Antibody Fv design against an ATP synthase epsilon chain

A tryptophan, set in a loop beside an aspartate, was the most distinctive residue of this site on the ATP synthase epsilon chain from Phycisphaerales. The binder was an antibody Fv of 222 residues. All complexes described here were modelled, and every binding outcome is a prediction rather than a measurement.

Target sequence: MATSFQCTLVTPERQLVDQQVKYASVPAWDGLLGVEPQRAPLMIKLGAGALRLDDESGQSQIYFVSGGFAQMKDNKLSLIADAALPADQIDKAAAQAELNAALEEKAVGEEAIALKKSKVQAARAKLHIAG

Starting design: VH: EVQLQQSGAELVKPGASVKLSCTASGFTFTRLGIHWVKQRPEQGLEWIGRIIAYYDDTKYDPKFQGKATITADTSSNTAYLQLSSLTSEDTAVYYCARLSEPGYWGQGTTLTVSS VL: DIVLTQSQKFMSTSVGDRVSVTCKASQNIGGFLAWYQQKPGQSPKALIYSAKYRYSGVPDRFTGSGSGTDFTLTISNVQSEDLAEYFCQQFDSPPVTFGGGTKLEIK

This is the structural model for those sequences.
Amino acid sequence: MATSFQCTLVTPERQLVDQQVKYASVPAWDGLLGVEPQRAPLMIKLGAGALRLDDESGQSQIYFVSGGFAQMKDNKLSLIADAALPADQIDKAAAQAELNAALEEKAVGEEAIALKKSKVQAARAKLHIAG
Amino acid sequence: EVQLQQSGAELVKPGASVKLSCTASGFTFTRLGIHWVKQRPEQGLEWIGRIIAYYDDTKYDPKFQGKATITADTSSNTAYLQLSSLTSEDTAVYYCARLSEPGYWGQGTTLTVSS
Amino acid sequence: DIVLTQSQKFMSTSVGDRVSVTCKASQNIGGFLAWYQQKPGQSPKALIYSAKYRYSGVPDRFTGSGSGTDFTLTISNVQSEDLAEYFCQQFDSPPVTFGGGTKLEIK
């Protein structure tokens, strides 16, 4: 019985993760989803939030991810994110500026309102992670 | 075992407001989205919105903004759907649901808006 | 909004047959589609998630397939208890939307 699974995290610019982990907490659009070894296959629509990876040594690594999707299949978790960065690279002052700017945006119409909400969510997620 | 238990049927007058409830058990209520869906005979299913209590994150279909307010009470594991300024178009069965794994629907609450 | 079209509103079949319910999305939704069964007088029951994976407890005669815009729910060896309405649902982009449904009747 496998006690770990392969996890990859890529963005359009780079690959951030390619490692064995024993648990992943994935920030799905519909909440935080736990992924364990040999989990049943699923597709995950990513929201904005903290991806937590527990490696085989018991250490946790935390990444901000925003957008995209993930797939769990054949004991492999593949995340293809629109944006991602390690938690220790989050600039808290820059994230606060992002939040302030997003909150001040005037959004008219369904599409613009949804975009504003997405920016606010992403900035708040960064601040929560940097916290 | 996941369970979503909804409040009982409502008969209300036009112009009033109503607050429907959905009590969850068998999963981490605060971290997973609770969705609300409207079903009318011959009209099909319409997504109203969802809440993730952990993030205080609520999203709505634009058609229901101003009509619906989704809230949650984490101490009682209960999500709420409040509908305002009721009209006959609001007469429907309302479901709360988990729309991702595990996928469960509550039993539904019938709302009748009648003068 | 993403429109999901189930072109057959009614289908009739016999016990033991194989039937396919189709769902077409107005844009590419990858694999972010689910199938639900609603029997008369009951709430919907989840059948298929991520286009092709069965929820726990769903009989293996229910099979989901497709990606992108064209999706199919196949019921092999149809049973009398499969009398229901079947509808698809997308989770690719908000707002969440549903297909109009296909009512399956058993002769």
């Amino acid at each position: 019985m496998a006690t770990s699974f392969q996890c990859t995290l890529v963005t359009p610019e780079r690959q951030l993760v390619d490692q064995q982990v024993k648990y992943a907490s994935v920030p799905a659009w519909d909440g935080l989803l736990g992924v364990e070894p040999q989990r049943a296959p699923l597709m995950i629509k990513l929201g904005a939030g903290a991806l937590r990876l527990d490696d085989e040594s018991g250490q946790s690594q935390i990444y901000f991810v925003s957008g995209g999707f993930a797939q769990m299949k054949d004991n492999k978790l593949s995340l293809i994110a629109d944006a991602a960065l390690p938690a220790d690279q989050i600039d808290k002052a820059a994230a606060q500026a992002e939040l302030n700017a997003a909150l001040e945006e005037k959004a008219v119409g369904e599409e613009a309102i949804a975009l504003k909400k997405s920016k606010v969510q992403a900035a708040r997620a960064k601040l929560h992670i940097a916290g | 075992e996941v369970q979503l238990q909804q409040s009982g049927a409502e008969l209300v007058k036009p112009g009033a407001s109503v607050k429907l409830s959905c009590t969850a058990s068998g999963f981490t209520f605060t971290r997973l989205g609770i969705h609300w869906v409207k079903q009318r005979p011959e009209q099909g299913l319409e997504w109203i919105g969802r809440i993730i209590a952990y993030y205080d994150d609520t999203k709505y279909d634009p058609k229901f903004q101003g009509k619906a307010t989704i809230t949650a009470d984490t101490s009682s594991n209960t999500a709420y759907l409040q509908l305002s300024s009721l009209t006959s178009e609001d007469t429907a069965v309302y479901y709360c649901a988990r729309l991702s794994e595990p996928g469960y629907w509550g039993q539904g609450t019938t709302l009748t808006v009648s003068s | 909004d993403i429109v999901l079209t189930q072109s057959q509103k009614f289908m009739s079949t016999s016990v033991g047959d194989r039937v396919s319910v189709t769902c077409k999305a107005s844009q590419n939704i990858g694999g972010f589609l689910a199938w639900y069964q609603q029997k008369p007088g009951q709430s919907p029951k989840a059948l298929i998630y991520s286009a092709k994976y069965r929820y726990s407890g769903v009989p293996d005669r229910f099979t989901g397939s497709g990606s992108g815009t064209d999706f199919t729910l196949t019921i092999s060896n149809v049973q009398s208890e499969d009398l229901a309405e079947y509808f698809c649902q997308q989770f690719d982009s908000p707002p969440v939307t549903f297909g109009g449904g296909t009512k399956l009747e058993i002769k």

Numbering runs sequentially along each chain and follows no antibody scheme. In the starting model, target W29 lay against heavy-chain W47, R50 and K59 and light-chain F91 and P94, while target D30 was held by heavy-chain G33, H35, R98 and S100. The heavy chain also covered target L32, and the light chain lay along the target from P41 to K45. Each mutant changed one residue of the running best and was compared with it.

Mutant 1. Heavy-chain K59E reversed the charge of a CDR-H2 lysine that had rested against target W29. The predicted effect on binding was favorable, and the mutant became the running best. The glutamate only grazed target Q121. Heavy-chain H35 traded its contacts with target D30 for packing on W29, heavy-chain R50 lost its hydrogen bond to the W29 backbone, and light-chain F91 gained contact with target K45. These shifts gave no clear explanation, but an acid may have been better suited than a lysine to the nearby target helix, which carries K117.

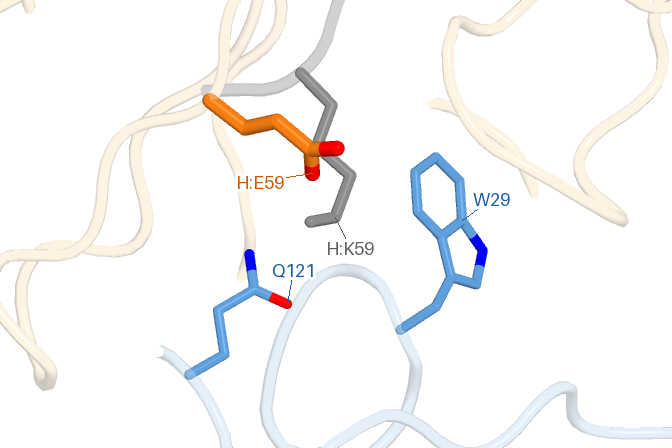
Heavy-chain K59E with target W29 and Q121, showing the old side chain in gray, the new one in orange and the target's residues in blue. In every panel, a dashed line is a polar contact in that particular model; only those that persist from model to model count as bonds in the text.

Mutant 2. Heavy-chain L99I replaced a CDR-H3 leucine that had just brushed target D30. Predicted engagement with the target faded, so the leucine stayed. Isoleucine made the same faint contact. Heavy-chain H35 recovered its hydrogen bond to D30, but light-chain F91 left target K45, and light-chain K52 came close to the like charge of target K73. Isoleucine branches nearer the backbone than leucine, and that shape may have fitted the short loop less well.

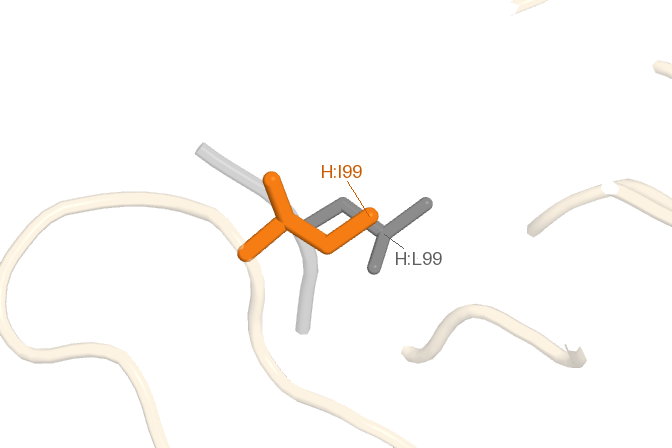
Heavy-chain L99I, with no target residue close enough to be drawn.

Mutant 3. Heavy-chain Y54I removed a CDR-H2 aromatic ring that had packed against target L32 and H128. The binder was predicted to bind about as well as before, and the mutation was not kept. Isoleucine barely reached L32 and no longer met H128, while light-chain Y49 lost a hydrogen bond to the backbone of target P41. The ring therefore seemed dispensable, at least when another sizeable hydrophobic side chain took its place.

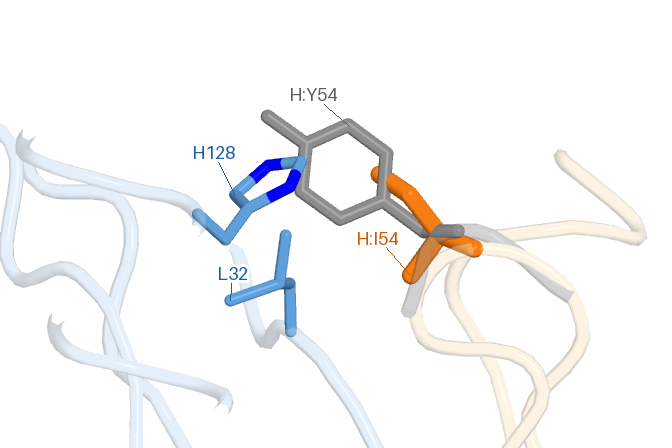
Heavy-chain Y54I with target L32 and H128.

Mutant 4. Light-chain S50Y enlarged a CDR-L2 serine that had sat against target M43 and hydrogen-bonded to its backbone. The computed effect was strongly unfavorable, and the running best stood. Tyrosine still packed on M43, but the hydrogen bond was gone. Serine holds its hydroxyl close to its own main chain, which suits a tight approach to a target strand. Tyrosine carries that group at the far end of a ring, so it probably could neither make the bond nor fit the space comfortably.

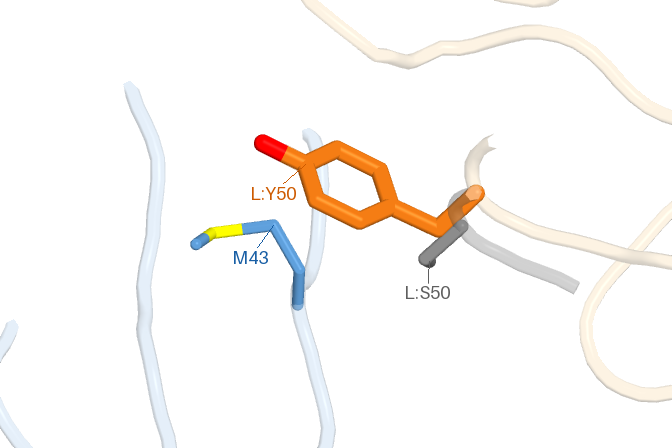
Light-chain S50Y with target M43.

Mutant 5. Heavy-chain L99R put a positive charge in place of the CDR-H3 leucine that had lightly touched target D30. Engagement was predicted to weaken, and the mutant was set aside. This was despite a new salt bridge from the arginine to D30, and restored hydrogen bonds from heavy-chain H35 to D30 and from heavy-chain R50 to the target W29 backbone. As with isoleucine, light-chain F91 lost its packing on target K45. The two substitutions together suggested that leucine's fit mattered more here than another partner for the aspartate.

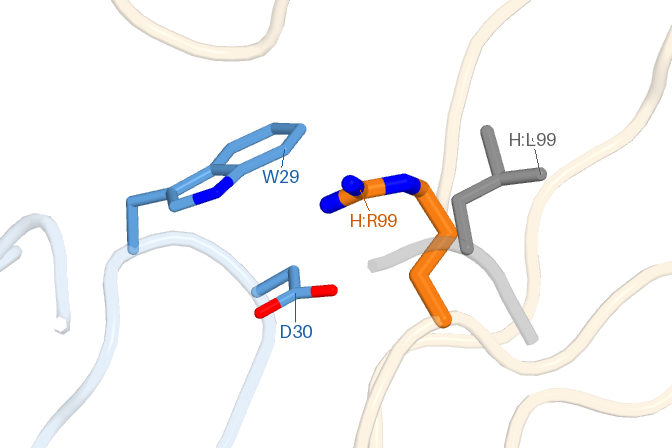
Heavy-chain L99R with target W29 and D30.

Mutant 6. Heavy-chain Y54D exchanged the tyrosine lying on target L32 and H128 for a short acid. The binder ended up with poorer predicted binding, so the tyrosine remained. Aspartate barely touched H128 and missed L32 altogether. Heavy-chain I52 also left target G31 and light-chain F91 left target K45, although heavy-chain H35 regained target D30 and heavy-chain W47 packed on target W29. Since isoleucine had been tolerated, the likely cost was putting a small charged group beside a leucine that favored nonpolar company.

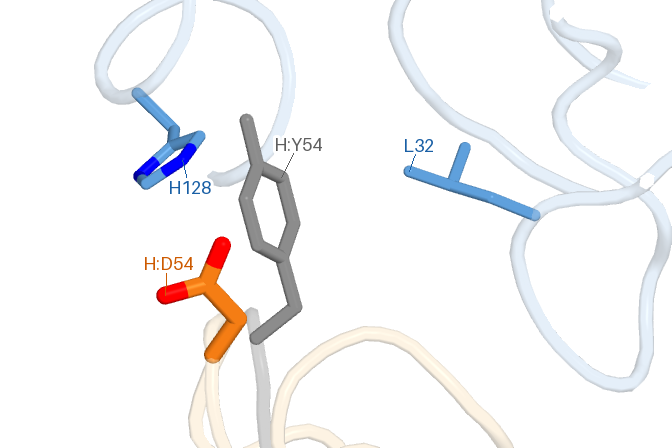
Heavy-chain Y54D with target L32 and H128.

Mutant 7. Heavy-chain D57N neutralized a CDR-H2 aspartate that had only skimmed target Q121. The predicted effect was neutral, and the mutation was not carried forward. Asparagine made no lasting contact with the target, while heavy-chain R50 regained its hydrogen bond to the target W29 backbone. The position apparently lay too far toward the edge of the interface for its charge to matter much.

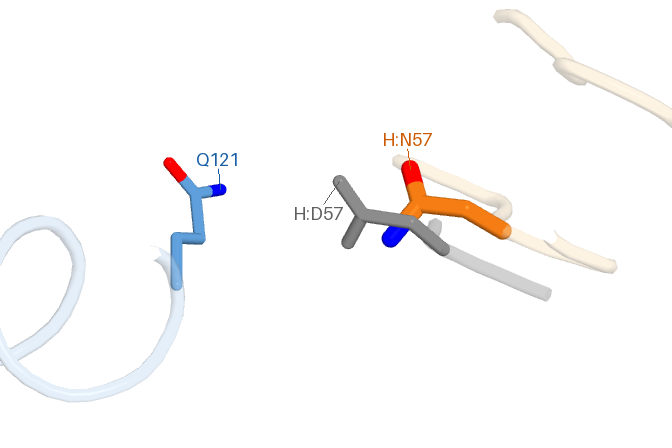
Heavy-chain D57N with target Q121.

Mutant 8. Heavy-chain R31D reversed the charge of a CDR-H1 arginine that had packed on target L32 and shared a backbone-to-backbone hydrogen bond with it. Modelled engagement strengthened, and this mutant became the running best. Aspartate kept both interactions. Heavy-chain H35 again packed on and hydrogen-bonded to target D30, and heavy-chain Y54 gained a backbone hydrogen bond to target H128, while light-chain F32 lost contact with target M43. The unchanged local contacts could not explain the gain, but a shorter, negative side chain may have let the neighboring loops settle better.

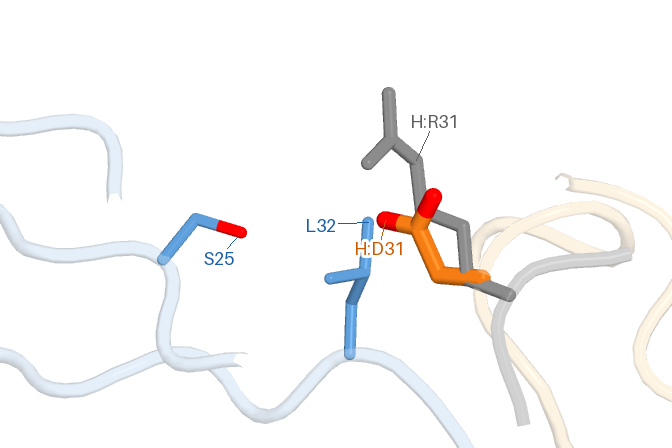
Heavy-chain R31D with target S25 and L32.

Mutant 9. Heavy-chain D31M replaced that new aspartate, still packed and backbone-bonded to target L32, with a flexible hydrophobic residue. The binder was predicted to bind worse, so the aspartate was retained. Methionine preserved both contacts with L32, but heavy-chain Y54 lost its packing on L32 and its bond to target H128, and heavy-chain Y55 left target G49. Gains included light-chain F32 packing on target M43 and I44, but they evidently did not compensate. With arginine and methionine both behind aspartate, the position seemed to prefer shortness, negative charge or both.

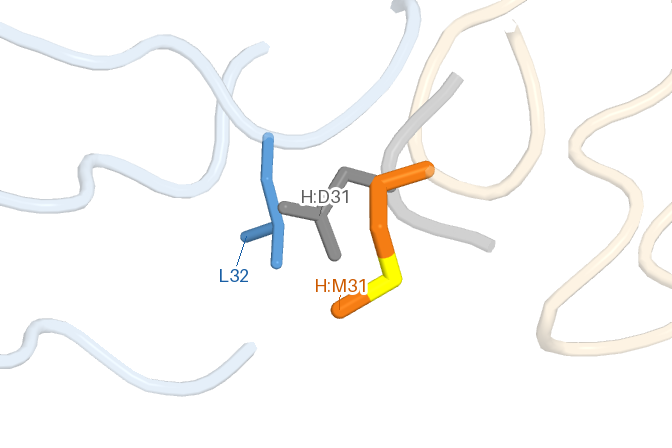
Heavy-chain D31M with target L32.

Mutant 10. Heavy-chain G33D added a side chain to a CDR-H1 glycine whose backbone had hydrogen-bonded to that of target D30. The predicted effect was severely unfavorable, and the glycine stayed. The aspartate packed on target G31 and bonded to the L32 backbone, but the bond to D30 disappeared, as did the hold of heavy-chain D31 on L32. Glycine had probably allowed the two main chains to meet closely. The new side chain likely forced them out of position and also brought a negative charge near D30.

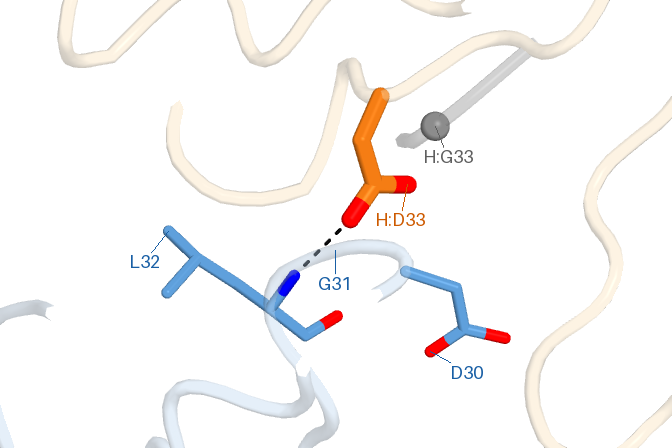
Heavy-chain G33D with target D30, G31 and L32.

Mutant 11. Light-chain Y49F removed the hydroxyl from a framework tyrosine that, in the running best, hydrogen-bonded to target W29 and packed on L42. Predicted engagement declined, and the mutation was dropped. Phenylalanine kept the L42 packing but could not make the hydrogen bond. Heavy-chain Y55 also lost contact with target H128, while heavy-chain R98 gained a salt bridge to target D30. The missing hydroxyl was the simplest explanation, although its partner had varied between models.

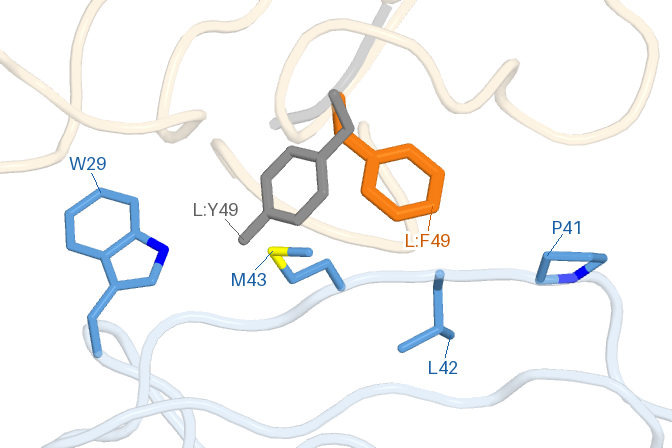
Light-chain Y49F with target W29, P41, L42 and M43.

Mutant 12. Light-chain P94Y replaced a CDR-L3 proline that had touched target W29 at the start but had no steady target contact in the running best. The binder ended up with better predicted binding, and the mutant became the running best. Tyrosine packed on W29 and hydrogen-bonded to its backbone. Its ring and hydroxyl suited both the flat indole and the polar main chain, which probably outweighed the loss of the bond from heavy-chain Y54 to target H128 and of heavy-chain Y55 packing on target G49.

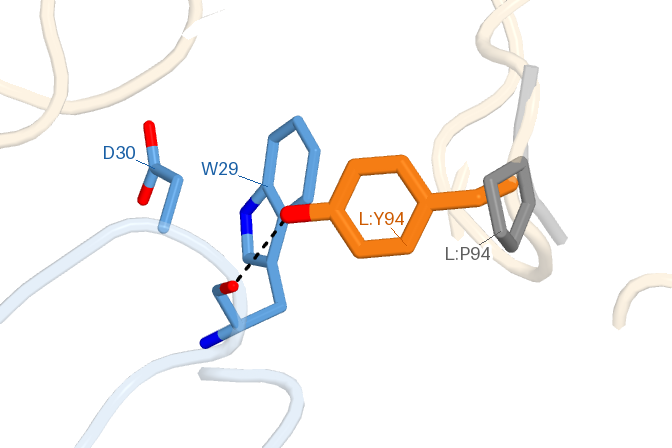
Light-chain P94Y with target W29 and D30.

Mutant 13. Heavy-chain F29I changed a CDR-H1 phenylalanine that had made no consistent contact with the target. The computed effect on binding was neutral, and the running best was unchanged. Isoleucine also stayed clear of the target, and the only added contact was between heavy-chain E101 and target L42. This position usually points into the antibody domain, where either hydrophobic residue may have supported the loop adequately.

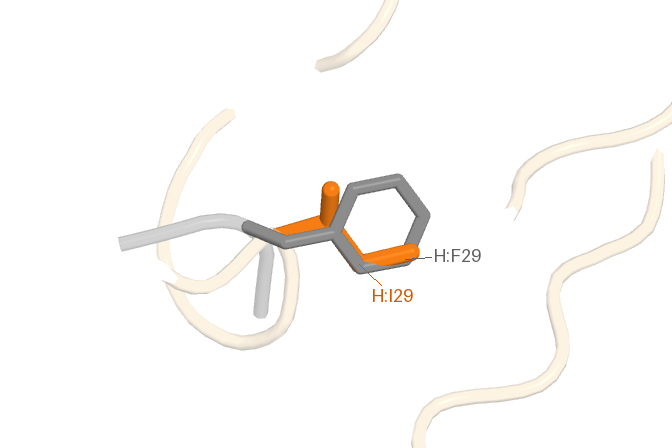
Heavy-chain F29I, with no target residue near enough to appear.

Mutant 14. Light-chain D92N took the charge from a CDR-L3 aspartate that had formed a salt bridge and a backbone hydrogen bond with target K45. Predicted engagement held steady, and the mutation was not adopted. Asparagine barely touched K45, while heavy-chain Y55 returned to target G49. The salt bridge may have been worth little overall, as is common for charge pairs that compete with water.

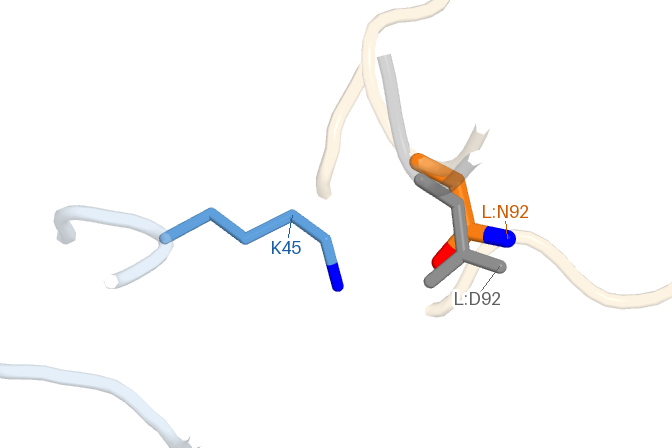
Light-chain D92N with target K45.

The best design overall was mutant 12, which combined heavy-chain K59E and R31D with light-chain P94Y. It was predicted to bind far better than the starting design, with moderate confidence in the modelled interface. In that model, heavy-chain E59 formed a salt bridge with target K117 and a hydrogen bond to Q121, and heavy-chain L99 packed on target W29, offering plausible reasons for the preferences at both positions.

Final design: VH: EVQLQQSGAELVKPGASVKLSCTASGFTFTDLGIHWVKQRPEQGLEWIGRIIAYYDDTEYDPKFQGKATITADTSSNTAYLQLSSLTSEDTAVYYCARLSEPGYWGQGTTLTVSS VL: DIVLTQSQKFMSTSVGDRVSVTCKASQNIGGFLAWYQQKPGQSPKALIYSAKYRYSGVPDRFTGSGSGTDFTLTISNVQSEDLAEYFCQQFDSYPVTFGGGTKLEIK

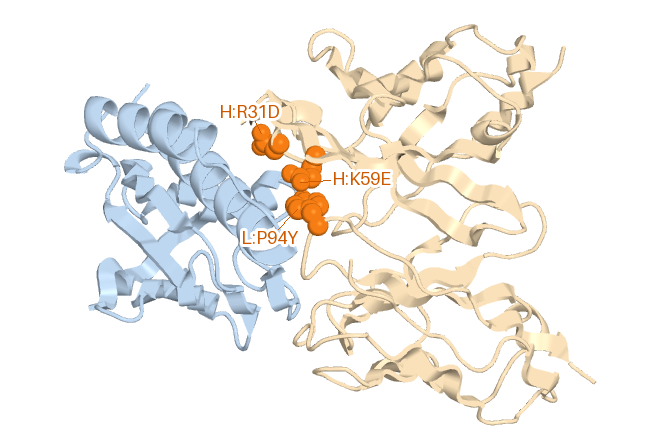
The whole final complex, with the target in pale blue, the binder in pale orange and the side chains that differ from the start as orange spheres.

The predictions favored a binder built around the target's W29 and D30. The tryptophan was best enclosed by aromatic and aliphatic side chains, notably light-chain Y94 and F91 and heavy-chain L99. The aspartate was served by heavy-chain H35, R98 and S100, with glycine at heavy-chain 33 leaving room for backbone pairing. Along the target's L42 and M43, the models favored tyrosine at light-chain 49 and a small hydrogen-bonding serine at light-chain 50. They also preferred aspartate at heavy-chain 31 and a sizeable hydrophobic residue at heavy-chain 54, both beside target L32, and glutamate at heavy-chain 59, facing target K117 and Q121. Heavy-chain 29 and 57 and light-chain 92 tolerated conservative changes. Above all, the predictions argued against adding bulk at heavy-chain 33 or light-chain 50, where small residues bonded directly to the target's backbone.